Student: What surface does this minibinder cover on its target, a PilZ domain-containing protein from Bacillaceae?

Target: MADERRIEPFRYSFNEPLPGFYNKKLSPNISGPLQVKDISLNGLRFSCDENPDLSMKDEVLLSFIYHKETYSAEGRIIWISSDNRTMTCGVNVFMFPESLRNEIYRLGESLNKNKNFI

Starting binder: MTLDELAKKLMKLVDEQSDKEVKKLAKIRKNGGKIKKEDIEEAAEVVLKEVLEEYEIELQKNSQKSLLESGEFKEYFKNLAKFVKIIIEERLN

Predicted starting complex, target first:
């Protein structure tokens, strides 16, 4: 029943994008700083300086910092949007670490509860 | 250790060492001093030195020392230097 439903979890958009770093798997020279714009349980969107060696379907290792904690994720780029000197990439994440998945849940809950408790 | 595992380890070290350096710089500000551009660049250099030393150690342990001269990792560290400065500046904010 739920397997065919494409219920996307909410996407949490960070007020200030999170600093991070990417590298193409097995190609560390294809790397650079990034900013995580939003996150969900199955993916994230990041921006970075344009890198013509980063392409659709590339597998990447992503690292980013949230509240002084380092999180790592691996995934595949499923779309790229380029604008002048900036790339924005959507990534389908293979598996988030448990601690990161729990934090994503908390972000969703805090949005709902903040609206209810004022 | 795979190259991807090594990259994850180095990034964790970047985070930890950057936090230490930011705390040192914040202490200057707490004591009434000003943080100068040179202080930030020096802090970034300390972080990168620690990361490079760990990289060398891990390559030696895995009989991968030939990668020390690899253009791929030279470019990686060049890109990492940009990130280290970004983290330090942002955490001082």
């Amino acid at each position: 029943m739920a397997d065919e439903r494409r219920i996307e979890p909410f996407r949490y958009s960070f007020n200030e994008p999170l600093p991070g770093f990417y590298n193409k798997k097995l190609s560390p020279n294809i790397s650079g700083p990034l900013q995580v714009k939003d996150i969900s349980l199955n993916g994230l969107r990041f921006s970075c300086d344009e890198n013509p060696d980063l392409s659709m379907k590339d597998e990447v290792l992503l690292s980013f910092i949230y509240h002084k904690e380092t999180y790592s994720a691996e995934g595949r780029i499923i779309w790229i949007s380029s604008d002048n000197r900036t790339m924005t990439c959507g990534v389908n994440v293979f598996m988030f670490p448990e601690s990161l998945r729990n934090e994503i849940y908390r972000l969703g809950e805090s949005l709902n509860k903040n609206k209810n408790f004022i | 250790m795979t190259l991807d595992e090594l990259a994850k380890k180095l990034m964790k070290l970047v985070d930890e060492q950057s936090d230490k350096e930011v705390k040192k710089l914040a202490k200057i500000r707490k004591n009434g001093g000003k943080i100068k551009k040179e202080d930030i660049e020096e802090a970034a250099e300390v972080v990168l030195k620690e990361v490079l030393e760990e990289y060398e150690i891990e390559l030696q342990k895995n009989s991968q020392k030939s990668l020390l001269e690899s253009g791929e990792f030279k470019e990686y560290f060049k890109n990492l230097a940009k990130f280290v400065k970004i983290i330090i500046e942002e955490r001082l904010n």

Tutor: Binder helices 1 and 4 lie across target strands bearing Pro19, Phe21, Ser31, Pro33, Ile65 and Thr70, and a loop running from Lys25 to Asn29. Every structure and outcome here is a model's prediction, unverified by measurement.

Student: Does binding get better or worse with Glu75→Arg?

Tutor: Most likely neither. Both side chains rest against target Asn29, so charge seems to matter little here.

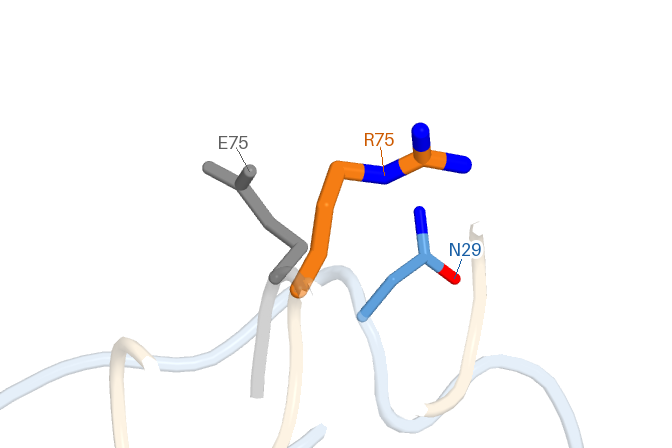
Glu75→Arg beside target Asn29, with the old side chain gray, the new one orange and target residues blue. These views use one predicted model apiece and draw its polar contacts as dashes; the text counts only contacts that most of the models share.

Student: Is Leu3→Ile worth pursuing?

Tutor: Yes, it is predicted to bind far better, and becomes the current lead. Leu3, in helix 1, has no steady target contact, whereas isoleucine packs against target Leu26 and Pro28. Its branching may fit that nonpolar patch better. The helix 4 backbone also gains hydrogen bonds to target Asn29.

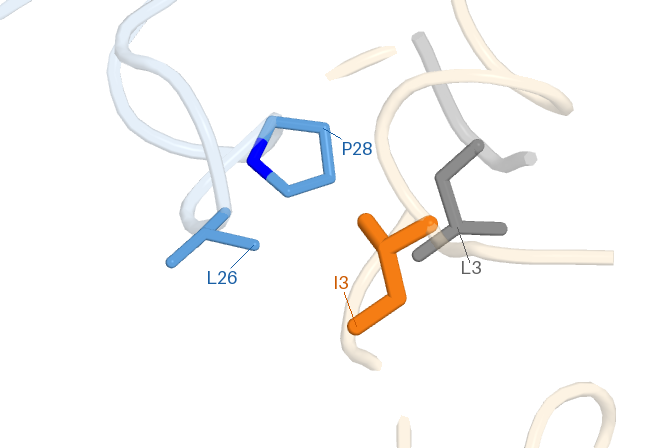
Leu3→Ile with target Leu26 and Pro28.

Student: Would Met11→Val/Asn93→Trp make it a poorer binder?

Tutor: Yes, in the model. Valine keeps target Ser63 and meets Thr70, but lacks methionine's reach to Phe21. At the binder's tail, tryptophan loses Asn93's backbone hydrogen bond to target Lys68. Either loss could be responsible.

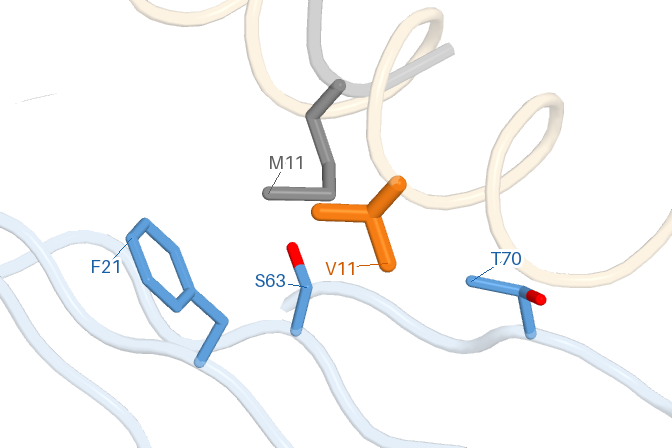
Met11→Val with target Phe21, Ser63 and Thr70.

Student: Is Phe73→Thr/Ile86→Phe stronger or weaker than the current lead?

Tutor: Much weaker, by prediction. Threonine gives up Phe73's packing on target Pro28, and binder backbone hydrogen bonds to target Asn29 disappear. Phe86 touches target Pro19 just as isoleucine does. A loosened hold on the loop is plausible, though neither replacement is isolated.

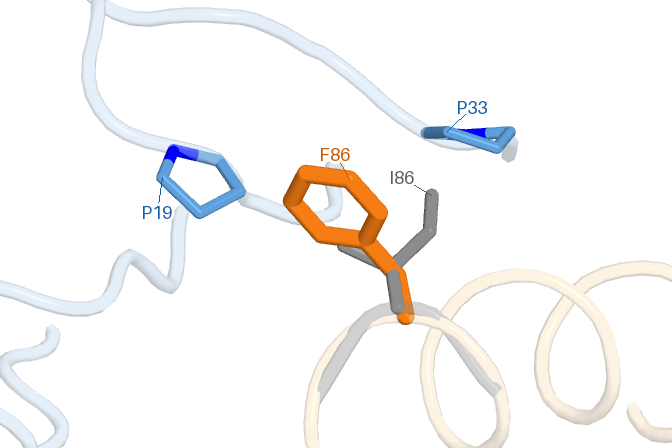
Ile86→Phe with target Pro19 and Pro33.

Student: Is Phe83→Glu an upgrade?

Tutor: No, it is a large predicted downgrade, and the model cannot place the binder reliably. Phe83, in helix 4, lies on target Gly20 and Phe21. Glutamate probably fails because it removes a broad ring and brings charge onto a nonpolar surface.

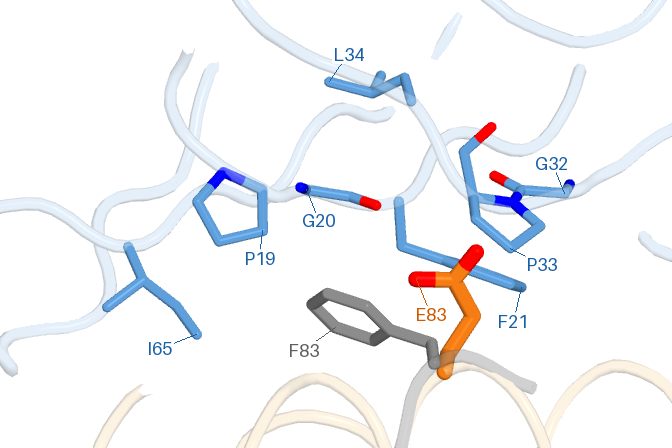
Phe83→Glu laid onto the earlier design's pose, near target Pro19, Gly20, Phe21 and Pro33.

Student: How does binding shift, if at all, with Lys82→Gln/Glu90→Gln?

Tutor: It is expected to hold level. Gln82 lets go of target Pro33, while Gln90 keeps glutamate's contact with target Pro19. Neither charge appears essential, and the lead stays.

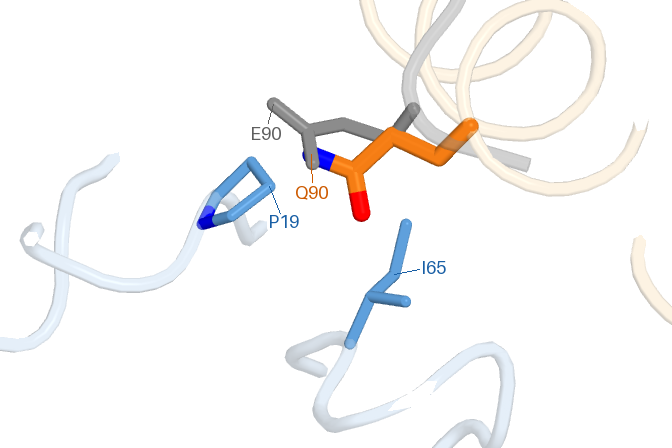
Glu90→Gln with target Pro19 and Ile65.

Student: Can you tell me whether the Tyr76→Ser variant gains or loses in binding?

Tutor: It most likely loses a great deal. Tyrosine spans target Phe21, Asn23 and Pro28. Serine offers a hydrogen bond to target Ser31 but cannot cover that area, and binder Ile3 and Asp4 lose target Leu26 too. The ring seems to help seat both helices.

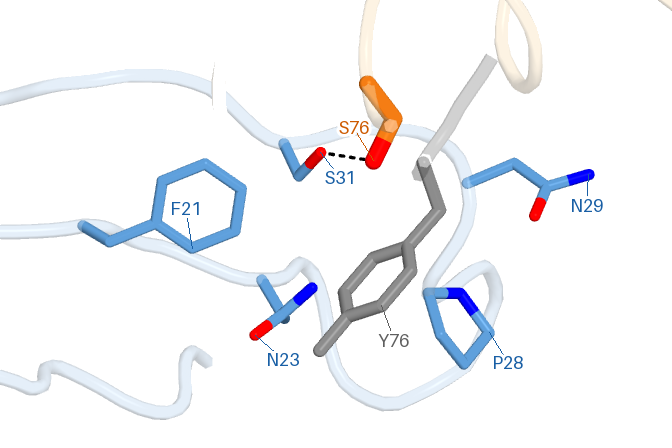
Tyr76→Ser with target Phe21, Asn23, Pro28, Asn29 and Ser31.

Student: Is Ala7→Leu/Asp15→Ser worth pursuing?

Tutor: No, it is modelled as binding worse. Alanine only grazes target Asn23 and Leu61; leucine reaches target Pro28, but binder Ile3 loses target Leu26. Serine drops Asp15's hydrogen bond to target Thr70. Crowding, the missing bond or both could explain it.

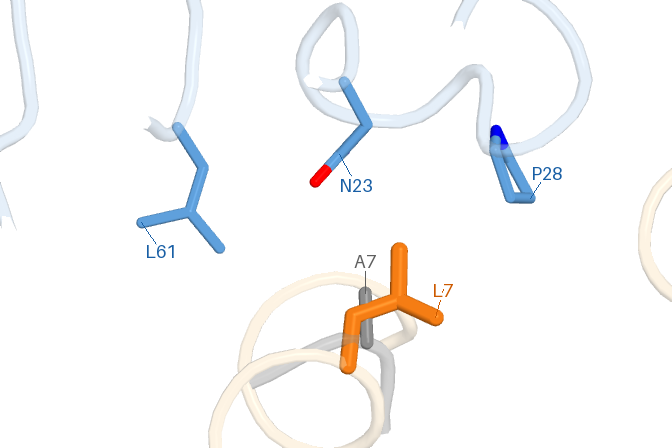
Ala7→Leu with target Asn23, Pro28 and Leu61.

Student: Suppose Asp4→Glu/Met11→Tyr were present. Would binding suffer?

Tutor: Yes, severely in the prediction, with no dependable binding arrangement. Asp4 touches target Lys25 and hydrogen-bonds to the Leu26 backbone, while Met11 lies on target Phe21 and Ser63. Larger side chains may fit these helix 1 sites badly, but their effects cannot be separated.

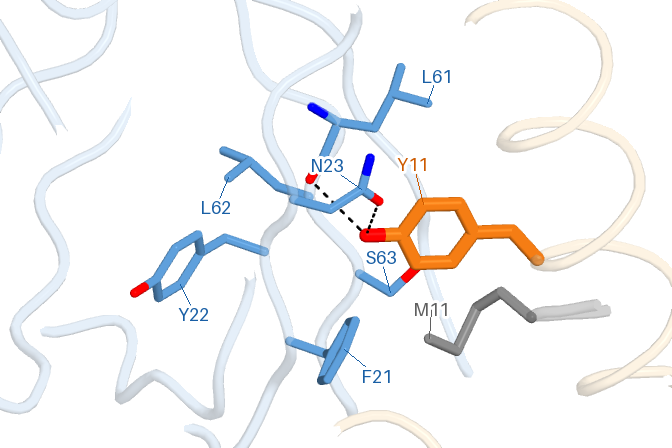
Met11→Tyr near target Phe21, Asn23, Leu61 and Ser63.

Student: Is Phe83→Met/Arg91→Met a stronger or weaker binder?

Tutor: Far weaker, as computed, and its placement is uncertain. The pair removes the ring over target Gly20 and Phe21 and Arg91's hydrogen bond to target Thr70. Flexible methionine may substitute poorly for a flat ring, though this variant cannot establish that.

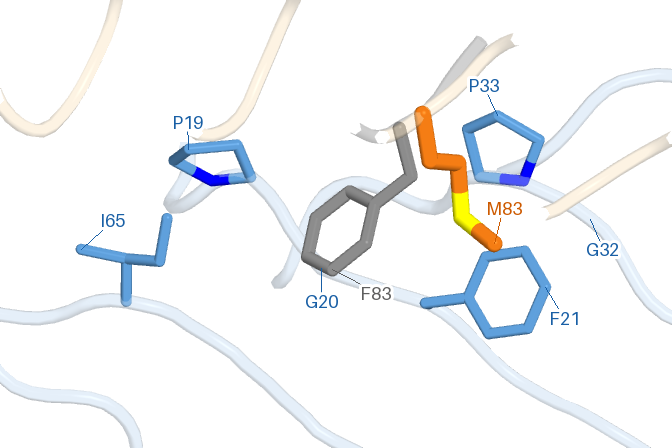
Phe83→Met laid onto the earlier design's pose, near target Gly20, Phe21 and Pro33.

Student: Is Asp4→Glu/Glu90→Pro an upgrade over the current lead?

Tutor: No, the model marks a steep downgrade and settles on no trustworthy complex. Lengthening Asp4 could disturb its bond to the target Leu26 backbone. Proline, which lacks a backbone hydrogen donor, could distort helix 4 where Glu90 meets target Pro19.

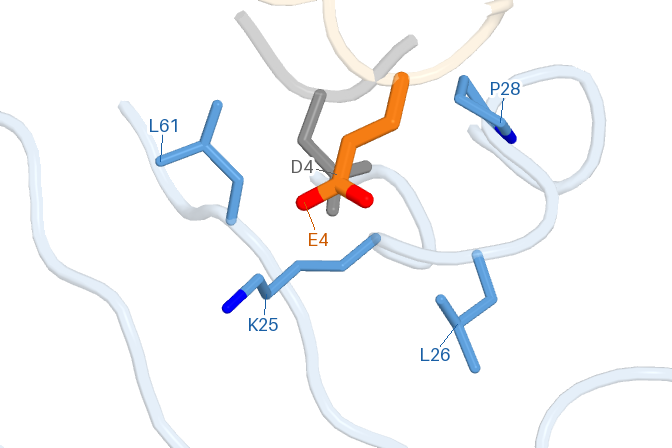
Asp4→Glu near target Lys25, Leu26, Pro28 and Leu61.

Student: Which way, if any, does binding shift with Phe83→Tyr/Glu90→Tyr?

Tutor: Upward, by prediction, making this the current lead, with Ile3 retained. Tyr83 preserves the ring contact with target Gly20 and Phe21. Tyr90 keeps target Pro19 and adds Ile65, both nonpolar partners suited to a ring. That wider coverage may help, but the credit belongs to the pair.

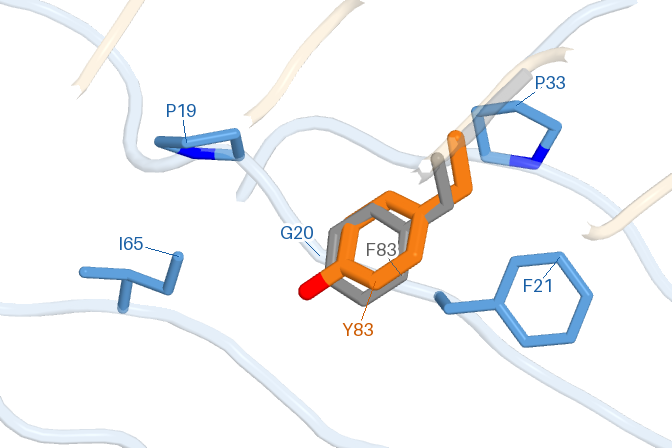
Phe83→Tyr with target Pro19, Gly20, Phe21, Pro33 and Ile65.

Student: Does binding improve or worsen with Arg91→Leu?

Tutor: Most likely neither. In this lead, Arg91 only brushes target Ile65, Lys68 and Thr70. Leucine packs against the first two and makes a backbone hydrogen bond to Lys68, yet these contacts at the helix's end bring no evident gain.

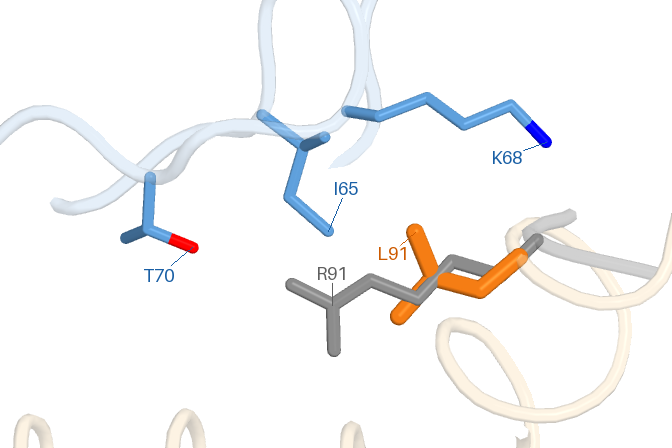
Arg91→Leu with target Ile65, Lys68 and Thr70.

Student: Is Asn79→Ala/Tyr83→Phe worth pursuing?

Tutor: No, predicted binding is far worse. Asn79 hydrogen-bonds to target Ser31 and the backbones of Asn29 and Ser31, which alanine's side chain cannot do. The binder shifts, putting Ala79 on target Ile65 and Phe83 across target Phe21, Asn23 and their neighbours. Since earlier leads carry Phe83, I suspect the lost asparagine, though it is not changed alone.

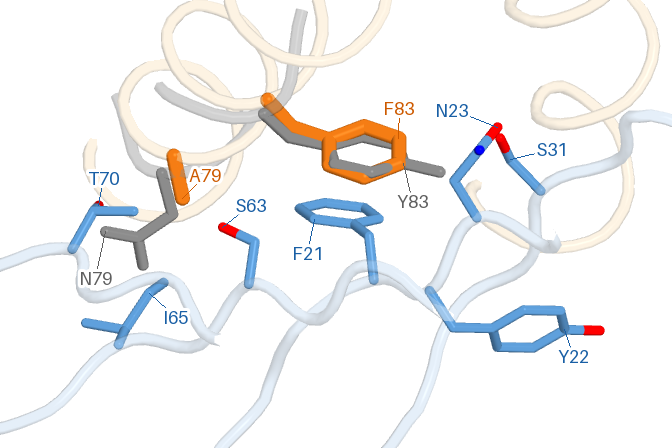
Asn79→Ala/Tyr83→Phe, with the old binder laid onto the new pose, near target Phe21, Asn23, Ser31 and Ile65.

Student: Would Ile87→Ala make this a poorer binder?

Tutor: No, it is expected to be about as good. Isoleucine packs against target Ile65 and alanine hardly reaches it. Perhaps binder Tyr90 already covers that residue well enough.

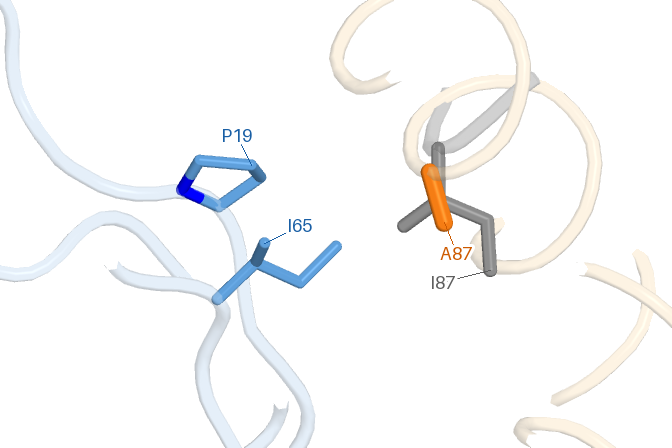
Ile87→Ala with target Pro19 and Ile65.

Student: Is Asp4→Glu alone stronger or weaker than the current lead?

Tutor: Weaker, in the model. Glutamate gains a salt bridge with target Lys25 but loses the hydrogen bond to the Leu26 backbone and approaches the like charge of target Glu74. Binder Ile3 also slips off Leu26. The extra length apparently costs more than it earns, which may contribute to both earlier Glu4 outcomes.

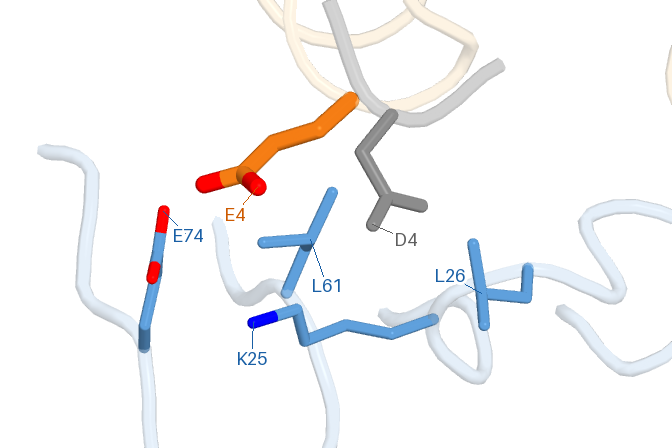
Asp4→Glu with target Lys25, Leu26, Leu61 and Glu74.

Student: Is Arg91→Gln an upgrade?

Tutor: No, it is a predicted sideways move. Glutamine turns arginine's light touch into packing on target Ile65 and a backbone hydrogen bond to target Lys68. As with leucine, the position seems tolerant.

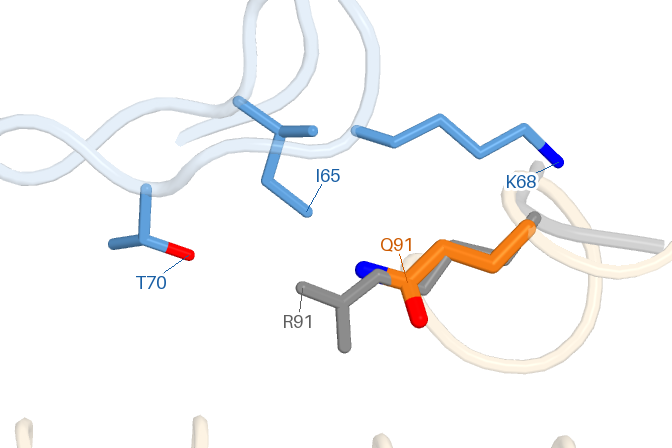
Arg91→Gln with target Ile65, Lys68 and Thr70.

Student: Which design comes out best overall?

Tutor: The one carrying Leu3→Ile/Phe83→Tyr/Glu90→Tyr. It is predicted to bind far better than the start, with a confidently modelled interface.

Final binder: MTIDELAKKLMKLVDEQSDKEVKKLAKIRKNGGKIKKEDIEEAAEVVLKEVLEEYEIELQKNSQKSLLESGEFKEYFKNLAKYVKIIIEYRLN

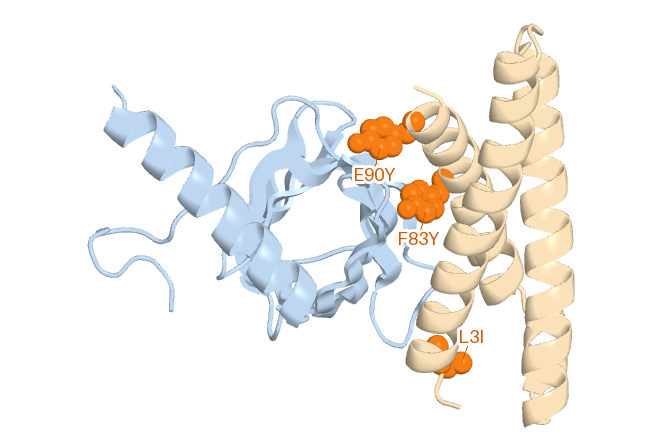
The whole final complex, with the target pale blue, the binder pale orange and side chains that differ from the start as orange spheres.

Student: So what does this target want from a binder?

Tutor: The predictions favor aromatic rings at binder positions 76 and 83 around target Phe21, isoleucine at 3 against target Leu26 and Pro28, and short Asp4 bonded to that loop's backbone. With less certainty, because the evidence comes from paired replacements, they favor Asn79 bonding to target Ser31, Tyr90 over target Pro19 and Ile65, and keeping Met11, Asp15 and Phe73.

Binder positions 75, 82, 87 and 91 tolerate the replacements tried. The predictions argue against shrinking Tyr76, putting an acidic side chain at 83 or lengthening Asp4, and more tentatively against proline in helix 4 or extra bulk at 7 and 11.